# A nanobody against the cell division protein ZapA

The binder covers one face of a helix in ZapA, a cell division protein from a Deltaproteobacteria bacterium, along with the loop that follows the helix and a neighbouring strand and loop. This surface mixes exposed hydrophobic side chains with polar groups and accessible backbone.

The target sequence: MATKKSVSVRILDQTFHMTTDASPERVDKIAEFLSKNLQQAIMKSKSGSPYQAAILAALNITEKYFDAIEKQGELKSRVTEKSKKILGLLESAGSPAKHP

The starting nanobody: DVQLVESGGGLVQPGGSLRLSCAASGDVSSIIIMGWYRQAPGKQRELVATIDRGGITYYADSVKGRFTISRDNAKNTVYLQMNSLRPEDTAVYYCNAVTLDAEGTLNKYWGQGTLVTVSS

Computed backbone of the complex, before any changes:
Amino acid sequence: MATKKSVSVRILDQTFHMTTDASPERVDKIAEFLSKNLQQAIMKSKSGSPYQAAILAALNITEKYFDAIEKQGELKSRVTEKSKKILGLLESAGSPAKHP
Amino acid sequence: DVQLVESGGGLVQPGGSLRLSCAASGDVSSIIIMGWYRQAPGKQRELVATIDRGGITYYADSVKGRFTISRDNAKNTVYLQMNSLRPEDTAVYYCNAVTLDAEGTLNKYWGQGTLVTVSS
């Protein structure tokens, strides 16, 4: 079991403390991604509400999450189909040998 | 309040380069994001690029790879380096700053704009 650590992460103008077993590189990547989405949401928001901007950023990130899950499922299905085709070709290439 | 002064606009041929500057003054310590918008004739103002205090940048898809935003924190100035300019980049470019005030409200400030014309 990976040991969780207390880390500090900077997002826009604030520092957050969190406990995680993620690597420092992964924490930095998460912070950068969130910061870019927050910048976009803040700049496009018509209200002065940081809360509303944060919700908009969260909605955009959630959409990207579900898109990634869908793409992962499609990739797994393609790998499965290609594996079945390759196995079939190998069995056909060994034909007409009787199968035990 | 924050005051923003743009400079660096002008006429340039397609494929050319320009560098815009925006100097901020006033309550600069409250600024959390600075950036650039542009507005072409007859079109809506659109976001071009932003940079936060930590140096994290965002770019519109139409300018990625051609434009670079940067910040000189000592001078409270942001720059927009515009390379490989196209006629479609012709617009008035507006500097923008976002502050977070003591009441937790986001406030936006705008410069007066600088004209960039890309034409042969």

Numbering runs sequentially along each chain, without an antibody scheme. The target helix presents Glu32, Ser35, Lys36, Gln39, Gln40, Ile42 and Met43, and leads on to Ser45, Gly48 and Pro50. Arg10, Leu12 and Asp13 lie alongside it. The nanobody meets them with its three variable loops (CDR1, CDR2 and CDR3) and part of its framework.

Every structure and every effect on binding here comes from a prediction model, so each is a presumably reasonable guess and none is a measurement. Each design mutates the incumbent, the best design so far, and is compared with it.

## CDR1 and CDR2 across the site

The first design is I32F/T50I/I56D/Y58I. In CDR1, Ile32 rests on target Asp13. In CDR2, Thr50 hydrogen-bonds to target Gln39 and touches Met43, Ile56 lies along Glu32, Ser35 and Lys36 with its backbone bonded to Gln39, and Tyr58 bonds to Gln40. The combination is predicted to be severely damaging, and the model cannot place the nanobody reliably. Removing hydroxyl groups and bringing an aspartate near target Glu32 could both hurt, but the causes cannot be separated.

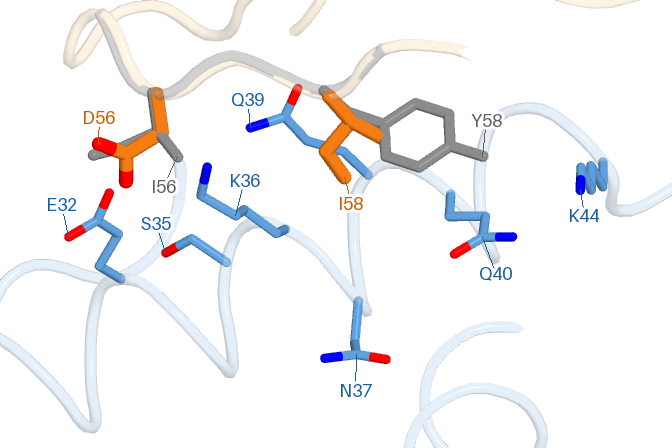
Y58I and I56D are laid onto the earlier pose near target Glu32, Lys36, Gln39 and Gln40, with old side chains gray, new ones orange and target residues blue. Dashes in these pictures mark polar contacts in a single prediction; some don't hold up in repeat predictions, and the text doesn't count them.

I33L changes a CDR1 residue that touches target Leu12, Gln39, Ile42 and Met43. It is predicted to be tolerated, and the incumbent stays. Leucine gives up Leu12 but keeps the helix contacts, suggesting that either aliphatic shape serves.

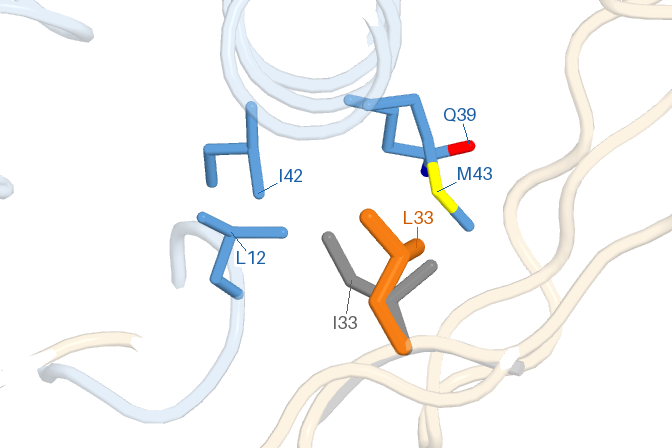
I33L is shown with target Leu12, Gln39, Ile42 and Met43.

## CDR3 at the loop after the helix

Binder Thr105 sits against target Gly48. With T105I, predicted affinity is essentially unchanged, so the mutation is not kept. Isoleucine makes the same contact, and the threonine hydroxyl appears dispensable.

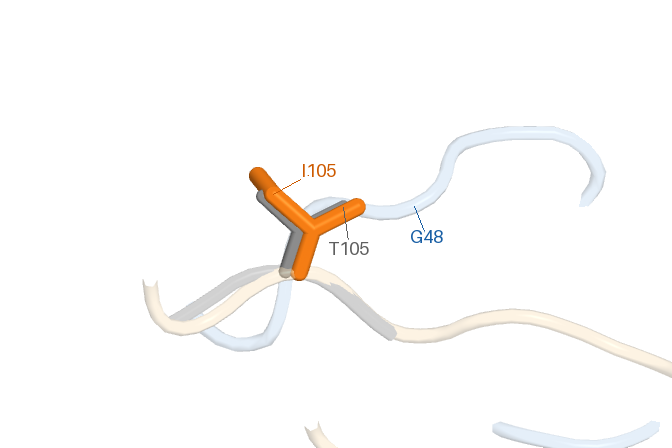
T105I is shown beside target Gly48.

T105L/L106S alters that position again, together with Leu106, which packs against target Ile42, Gly48 and Pro50 and shares a backbone hydrogen bond with Gly48. This design is predicted to bind worse. Leu105 only grazes Gly48, while Ser106 keeps the backbone bond but loses the packing. A small polar side chain probably leaves the hydrophobic patch uncovered, although the change at 105 may contribute.

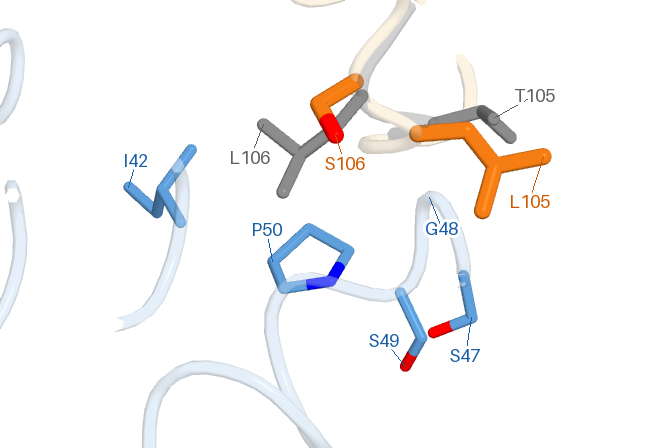
L106S and T105L are shown near target Ile42, Gly48 and Pro50.

## CDR2 between helix and strand

D52T replaces an aspartate that touches target Leu12 and Gln39 and hydrogen-bonds to the latter. Predicted affinity falls. Threonine still touches Gln39, but the bond and the Leu12 contact disappear. Binder Arg53 settles against Asp13, while Ile33 and Ile56 lose target Leu12 and Glu32 respectively. The carboxylate seems to accept a bond from the glutamine that threonine cannot reproduce here.

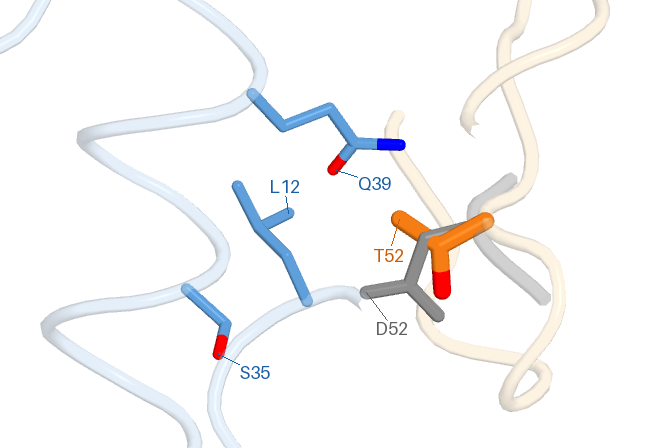
D52T is shown with target Leu12, Ser35 and Gln39.

Y58N shortens the side chain that leans on target Gln40 and hydrogen-bonds to it. The mutation is predicted to be advantageous, and this design becomes the incumbent. Asn58 leaves Gln40 to pack against Lys36 and bond to its backbone. A short amide tied to a fixed backbone group may anchor better than a tyrosine tied to a flexible side chain. The gain comes despite binder Arg53 approaching the similarly charged target Arg10.

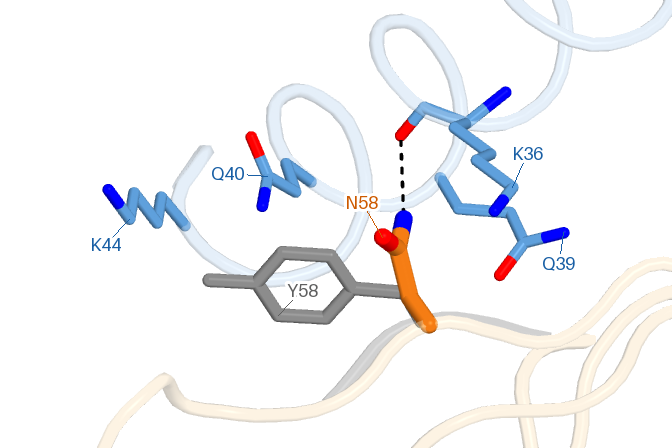
Y58N is shown with target Lys36, Gln39 and Gln40.

In G54N/T105R, Gly54 has no lasting target contact to lose, and Thr105 touches Gly48. Predicted affinity rises, and both mutations are carried forward. Asn54 hydrogen-bonds to the backbone of target Leu12, while Arg105 merely brushes Gly48. Binder Arg53 also moves away from Arg10 and onto Asp13. The new backbone bond is the likelier explanation, though neither mutation is tested alone.

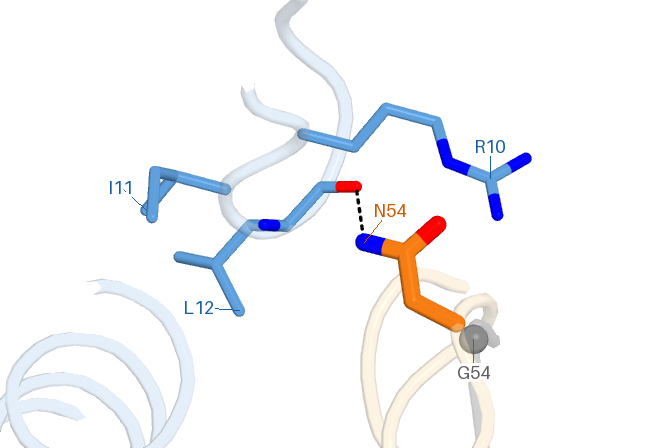
G54N is shown with target Arg10, Ile11 and Leu12.

I33L returns on this background, where binder Ile33 still spans target Leu12, Gln39, Ile42 and Met43. Again it is predicted to be tolerated and is not adopted. Leucine holds only the helix contacts, reinforcing the inference that reaching Leu12 from here is optional.

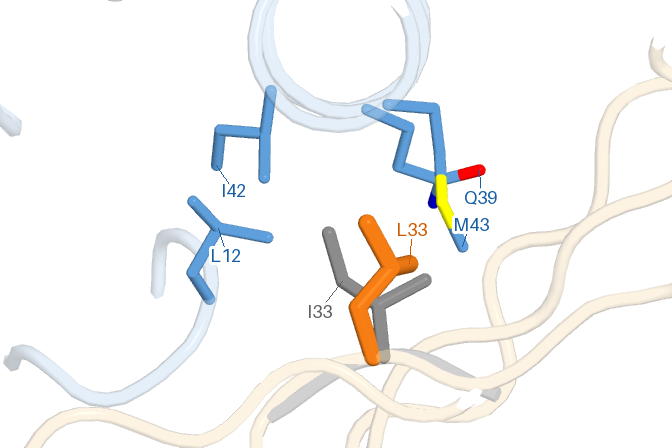
I33L is shown among target Leu12, Gln39, Ile42 and Met43.

N54G/N58Y restores two starting residues. In the incumbent, Asn54 bonds to the target backbone at Leu12, and Asn58 bonds to the Lys36 backbone and to Gln39. The design is predicted to bind worse. Gly54 makes no lasting contact, Tyr58 returns to Gln40, and binder Arg53 forms a salt bridge with Asp13. That exposed charge pair apparently cannot compensate for the lost asparagine bonds.

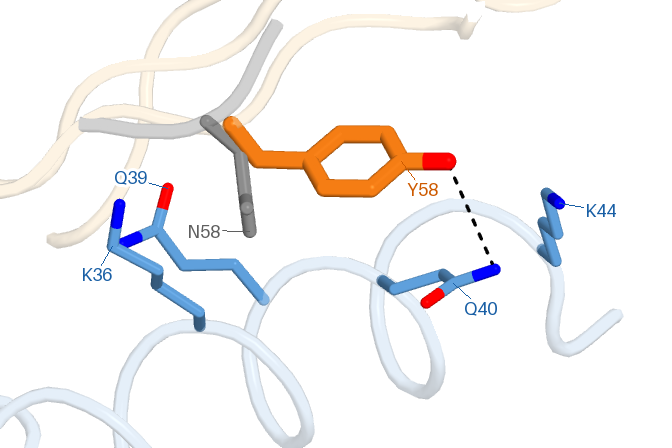
N58Y is shown with target Lys36, Gln39 and Gln40.

## Around target Ile42 and Met43

N96D/L106D introduces acids into CDR3, where Asn96 lightly touches target Met43 and Leu106 covers Ile42, Gly48 and Pro50. Predicted affinity falls sharply, and no dependable binding arrangement emerges. Burying a carboxylate against nonpolar groups means stripping away its water with little in return, a plausible penalty at either position.

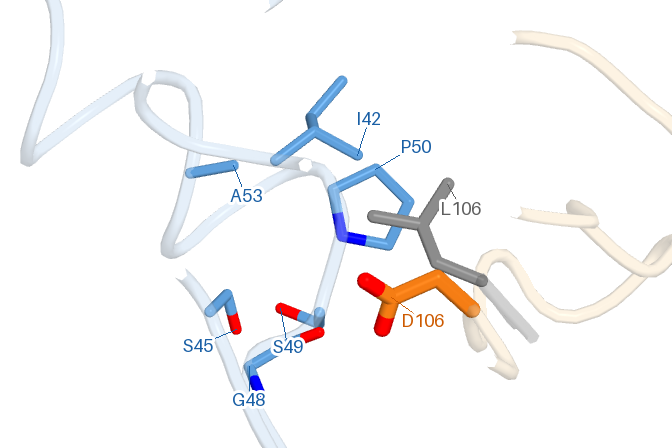
L106D is shown near target Ile42, Gly48 and Pro50.

I56T/N58Y/N96F/V98M spans two loops. Binder Ile56 lies along target Glu32, Ser35 and Lys36, Asn58 bonds to Lys36 and Gln39, Asn96 grazes Met43, and Val98 touches Ile42 and Met43. The set is predicted to be strongly damaging. Thr56 loses Glu32 and Tyr58 shifts to Gln40. Phe96 and Met98 both pack on Met43, but framework Tyr37 loses its bond to that residue's backbone, framework Leu47 loses contact with it, and Arg53 lifts off Asp13. The added bulk may push Met43 away from the framework, compounding the loss of Asn58.

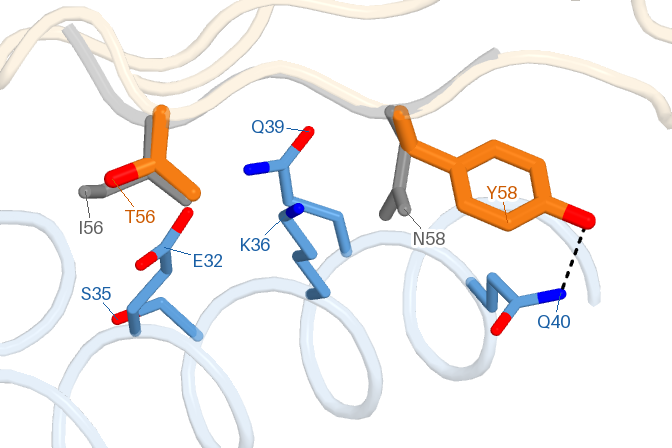
I56T and N58Y are shown with target Glu32, Ser35, Lys36, Gln39 and Gln40.

I33L/N54G/A102R/E103S changes Ile33, on target Leu12 and the helix, and Asn54, bonded to the Leu12 backbone, plus two CDR3 residues with no regular target contact. Predicted affinity falls. Leu33 keeps the helix contacts, Gly54 hardly reaches Arg10, and Arg102 and Ser103 stay clear of the target. Binder Arg53 pairs with Asp13 and Arg105 settles on Gly48. Since I33L alone is predicted to be neutral, losing Asn54 is the leading suspect.

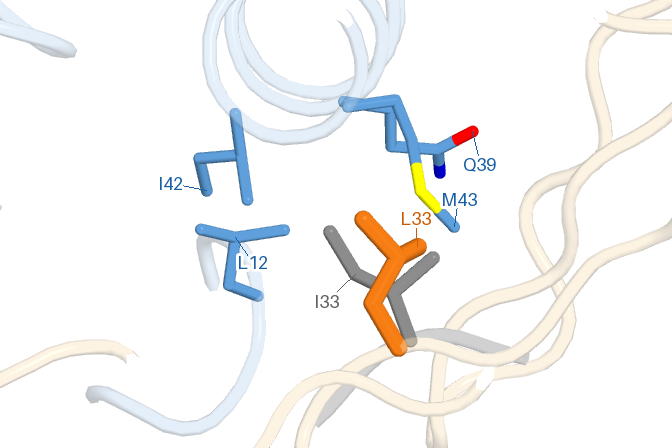
I33L is shown against target Leu12, Gln39, Ile42 and Met43.

In N54V/V98W/L106Y/K108F, Asn54 starts out bonded to target Leu12, Val98 rests on Ile42 and Met43, and Leu106 covers Ile42, Gly48 and Pro50. Binder Lys108 touches Met43 and hydrogen-bonds to the backbone of Ile42, Met43 and Ser45. The design is predicted to bind far worse, with no trustworthy placement on the target. Lysine's amino group suits the free carbonyls at the end of a helix, which phenylalanine cannot satisfy. Tryptophan may also crowd the site, but no single mutation can be blamed.

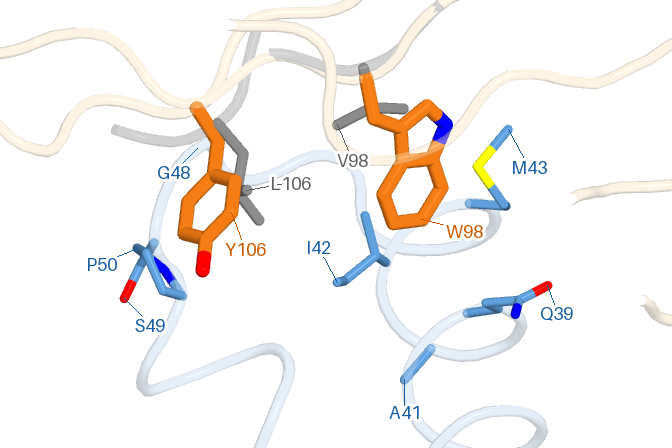
L106Y and V98W are laid onto the earlier pose near target Ile42, Met43, Gly48 and Pro50.

I33L/M34E/A102R/L106Y pairs changes at Ile33, on target Leu12 and the helix, and Leu106, on Ile42, Gly48 and Pro50, with changes at Met34 and Ala102, which make no consistent contact. The combination is predicted to be advantageous, and all four mutations enter the incumbent. Tyr106 retains leucine's partners and backbone bond, Leu33 keeps the helix, Glu34 grazes Met43, and Arg102 remains unengaged. Binder Thr50 now packs on Gln39, while Arg53 eases off Asp13. An aromatic ring may cover the proline and isoleucine more fully, but the contacts do not establish which mutation helps.

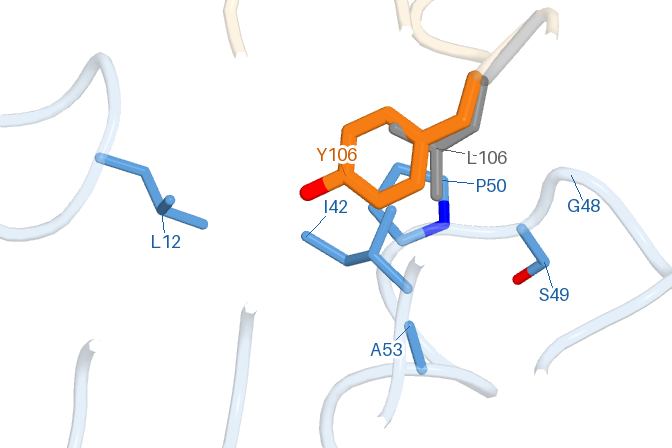
L106Y is shown with target Ile42, Gly48 and Pro50.

L33F/Y106R replaces Leu33, against target Gln39, Ile42 and Met43, and Tyr106, against Ile42, Gly48 and Pro50. Predicted affinity falls steeply. Phe33 keeps the same partners. Arg106 retains Ile42, Pro50 and the backbone bond and adds a salt bridge to Asp13, while binder Lys108 and Trp110 gain packing on Ile42 and Met43 respectively. However, Tyr37 loses its bond to Met43, Leu47 loses its contact there, and Thr50 stops packing on Gln39. The new side chains probably shift the helix out of its seat on the framework.

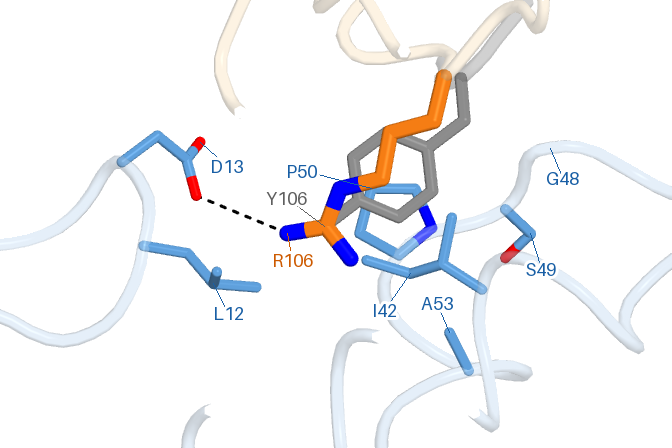
Y106R is shown with target Asp13, Ile42, Gly48 and Pro50.

## The strand and loop on either flank

The next design is E34T/G35T/N54L/G104N. Binder Glu34 and Gly35 skim target Met43, and Gly104 skims Pro50. In this incumbent, Asn54 packs against Arg10 and bonds both to it and to the Leu12 backbone. The design is predicted to bind worse. Leu54 touches Arg10 without either bond, Thr34 loses contact, and Asn104 only brushes Gly48 and Pro50. Thr35 presses on Met43, while Leu33 loses that contact and Tyr37 and Thr50 lose their bonds to Met43 and Gln39. Both crowding at 35 and the missing amide at 54 could be responsible.

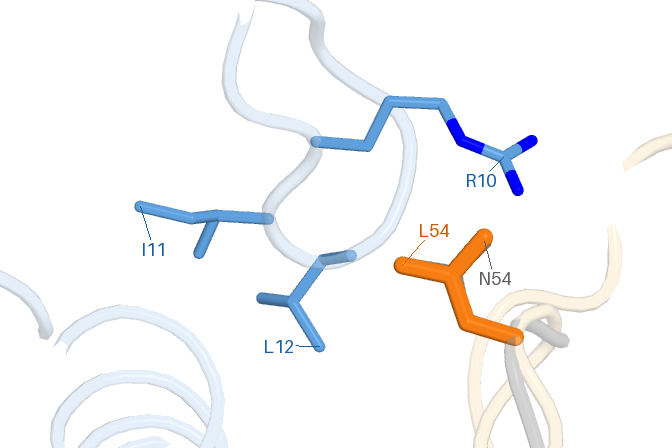
N54L is shown with target Arg10, Ile11 and Leu12.

N54D/I56V/R105F/Y106W alters Asn54, bonded to target Arg10 and Leu12, and Ile56, along Glu32, Ser35 and Lys36. It also changes Arg105, which grazes Gly48 and Pro50, and Tyr106, which covers those two and Ile42. It is predicted to be heavily damaging. Asp54 forms a salt bridge with Arg10 and trades the Leu12 backbone bond for one at Asp13, and Val56 loses Glu32 and Ser35. Phe105 packs on Gly48 and Ser49, while Trp106 extends to Ser49 and Ala53. The reduced reach at 56 may matter, but these contacts do not explain so large a drop.

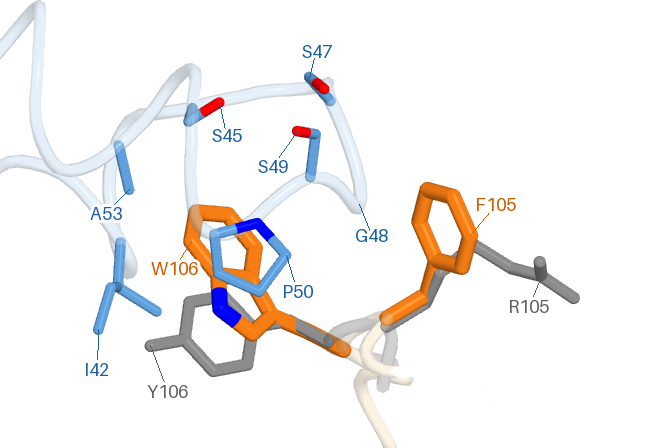
Y106W and R105F are shown near target Ile42, Gly48, Ser49, Pro50 and Ala53.

N54G/N58Y/R105T/Y106L reinstates starting residues in place of Asn54, bonded to target Arg10 and Leu12, Asn58, bonded to Lys36, Arg105, grazing Gly48 and Pro50, and Tyr106, covering those and Ile42. The design is predicted to bind much worse. Gly54 scarcely touches Arg10, Tyr58 returns to Gln40, Thr105 rests on Gly48, and Leu106 keeps tyrosine's partners. Binder Asp52 packs on Gln39 and Arg53 regains its Asp13 salt bridge. Losing the asparagines probably explains part of the decline, and losing the ring at 106 may add to it.

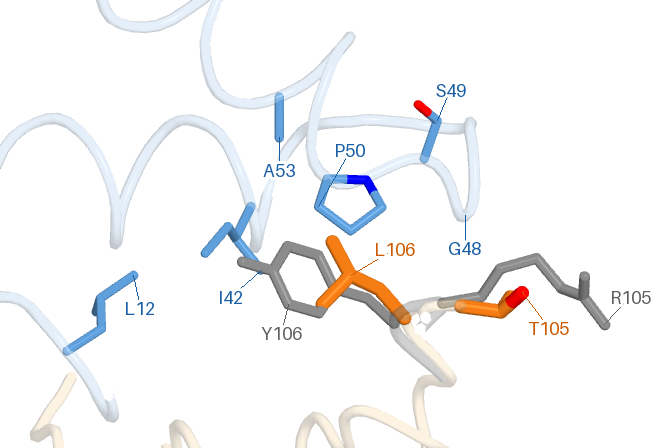
Y106L and R105T are shown near target Ile42, Gly48 and Pro50.

## The whole interface

The best design carries I33L/M34E/G54N/Y58N/A102R/T105R/L106Y. It is predicted to bind far better than the starting nanobody, and its interface is modelled with confidence.

Its sequence: DVQLVESGGGLVQPGGSLRLSCAASGDVSSIILEGWYRQAPGKQRELVATIDRNGITNYADSVKGRFTISRDNAKNTVYLQMNSLRPEDTAVYYCNAVTLDREGRYNKYWGQGTLVTVSS

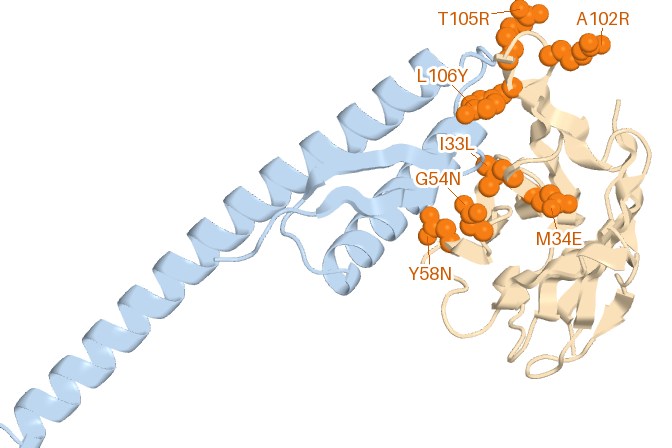
The final complex shows the target in pale blue, the binder in pale orange and the side chains that differ from the start as orange spheres.

The predictions favor a close fit around target Ile42 and Met43, supplied by binder leucine or isoleucine at 33, Asn96, Val98 and framework Tyr37 and Leu47. Lys108 bonds to the backbone at the helix end. Position 106 appears to need a substantial hydrophobic surface over target Ile42 and Pro50, with tyrosine in the best design and leucine also serviceable. Position 105 seems more permissive.

In CDR2, they favor short polar side chains with well-placed hydrogen bonds. Thr50 and Asp52 hold target Gln39, Asn54 reaches Arg10 and the Leu12 backbone, and Asn58 binds the Lys36 backbone, with Ile56 lying along the helix. The single-mutation evidence is clearest for Asp52 and Asn58.

The predictions disfavor extra bulk at binder positions 33, 35, 96 and 98, serine or a charge at 106, and replacement of Ile56 or Lys108, although all of these lessons come from combined mutations. They also suggest that a salt bridge to target Asp13 or Arg10 is a poor exchange for the bonds to the target's backbone and the snug fit around Met43.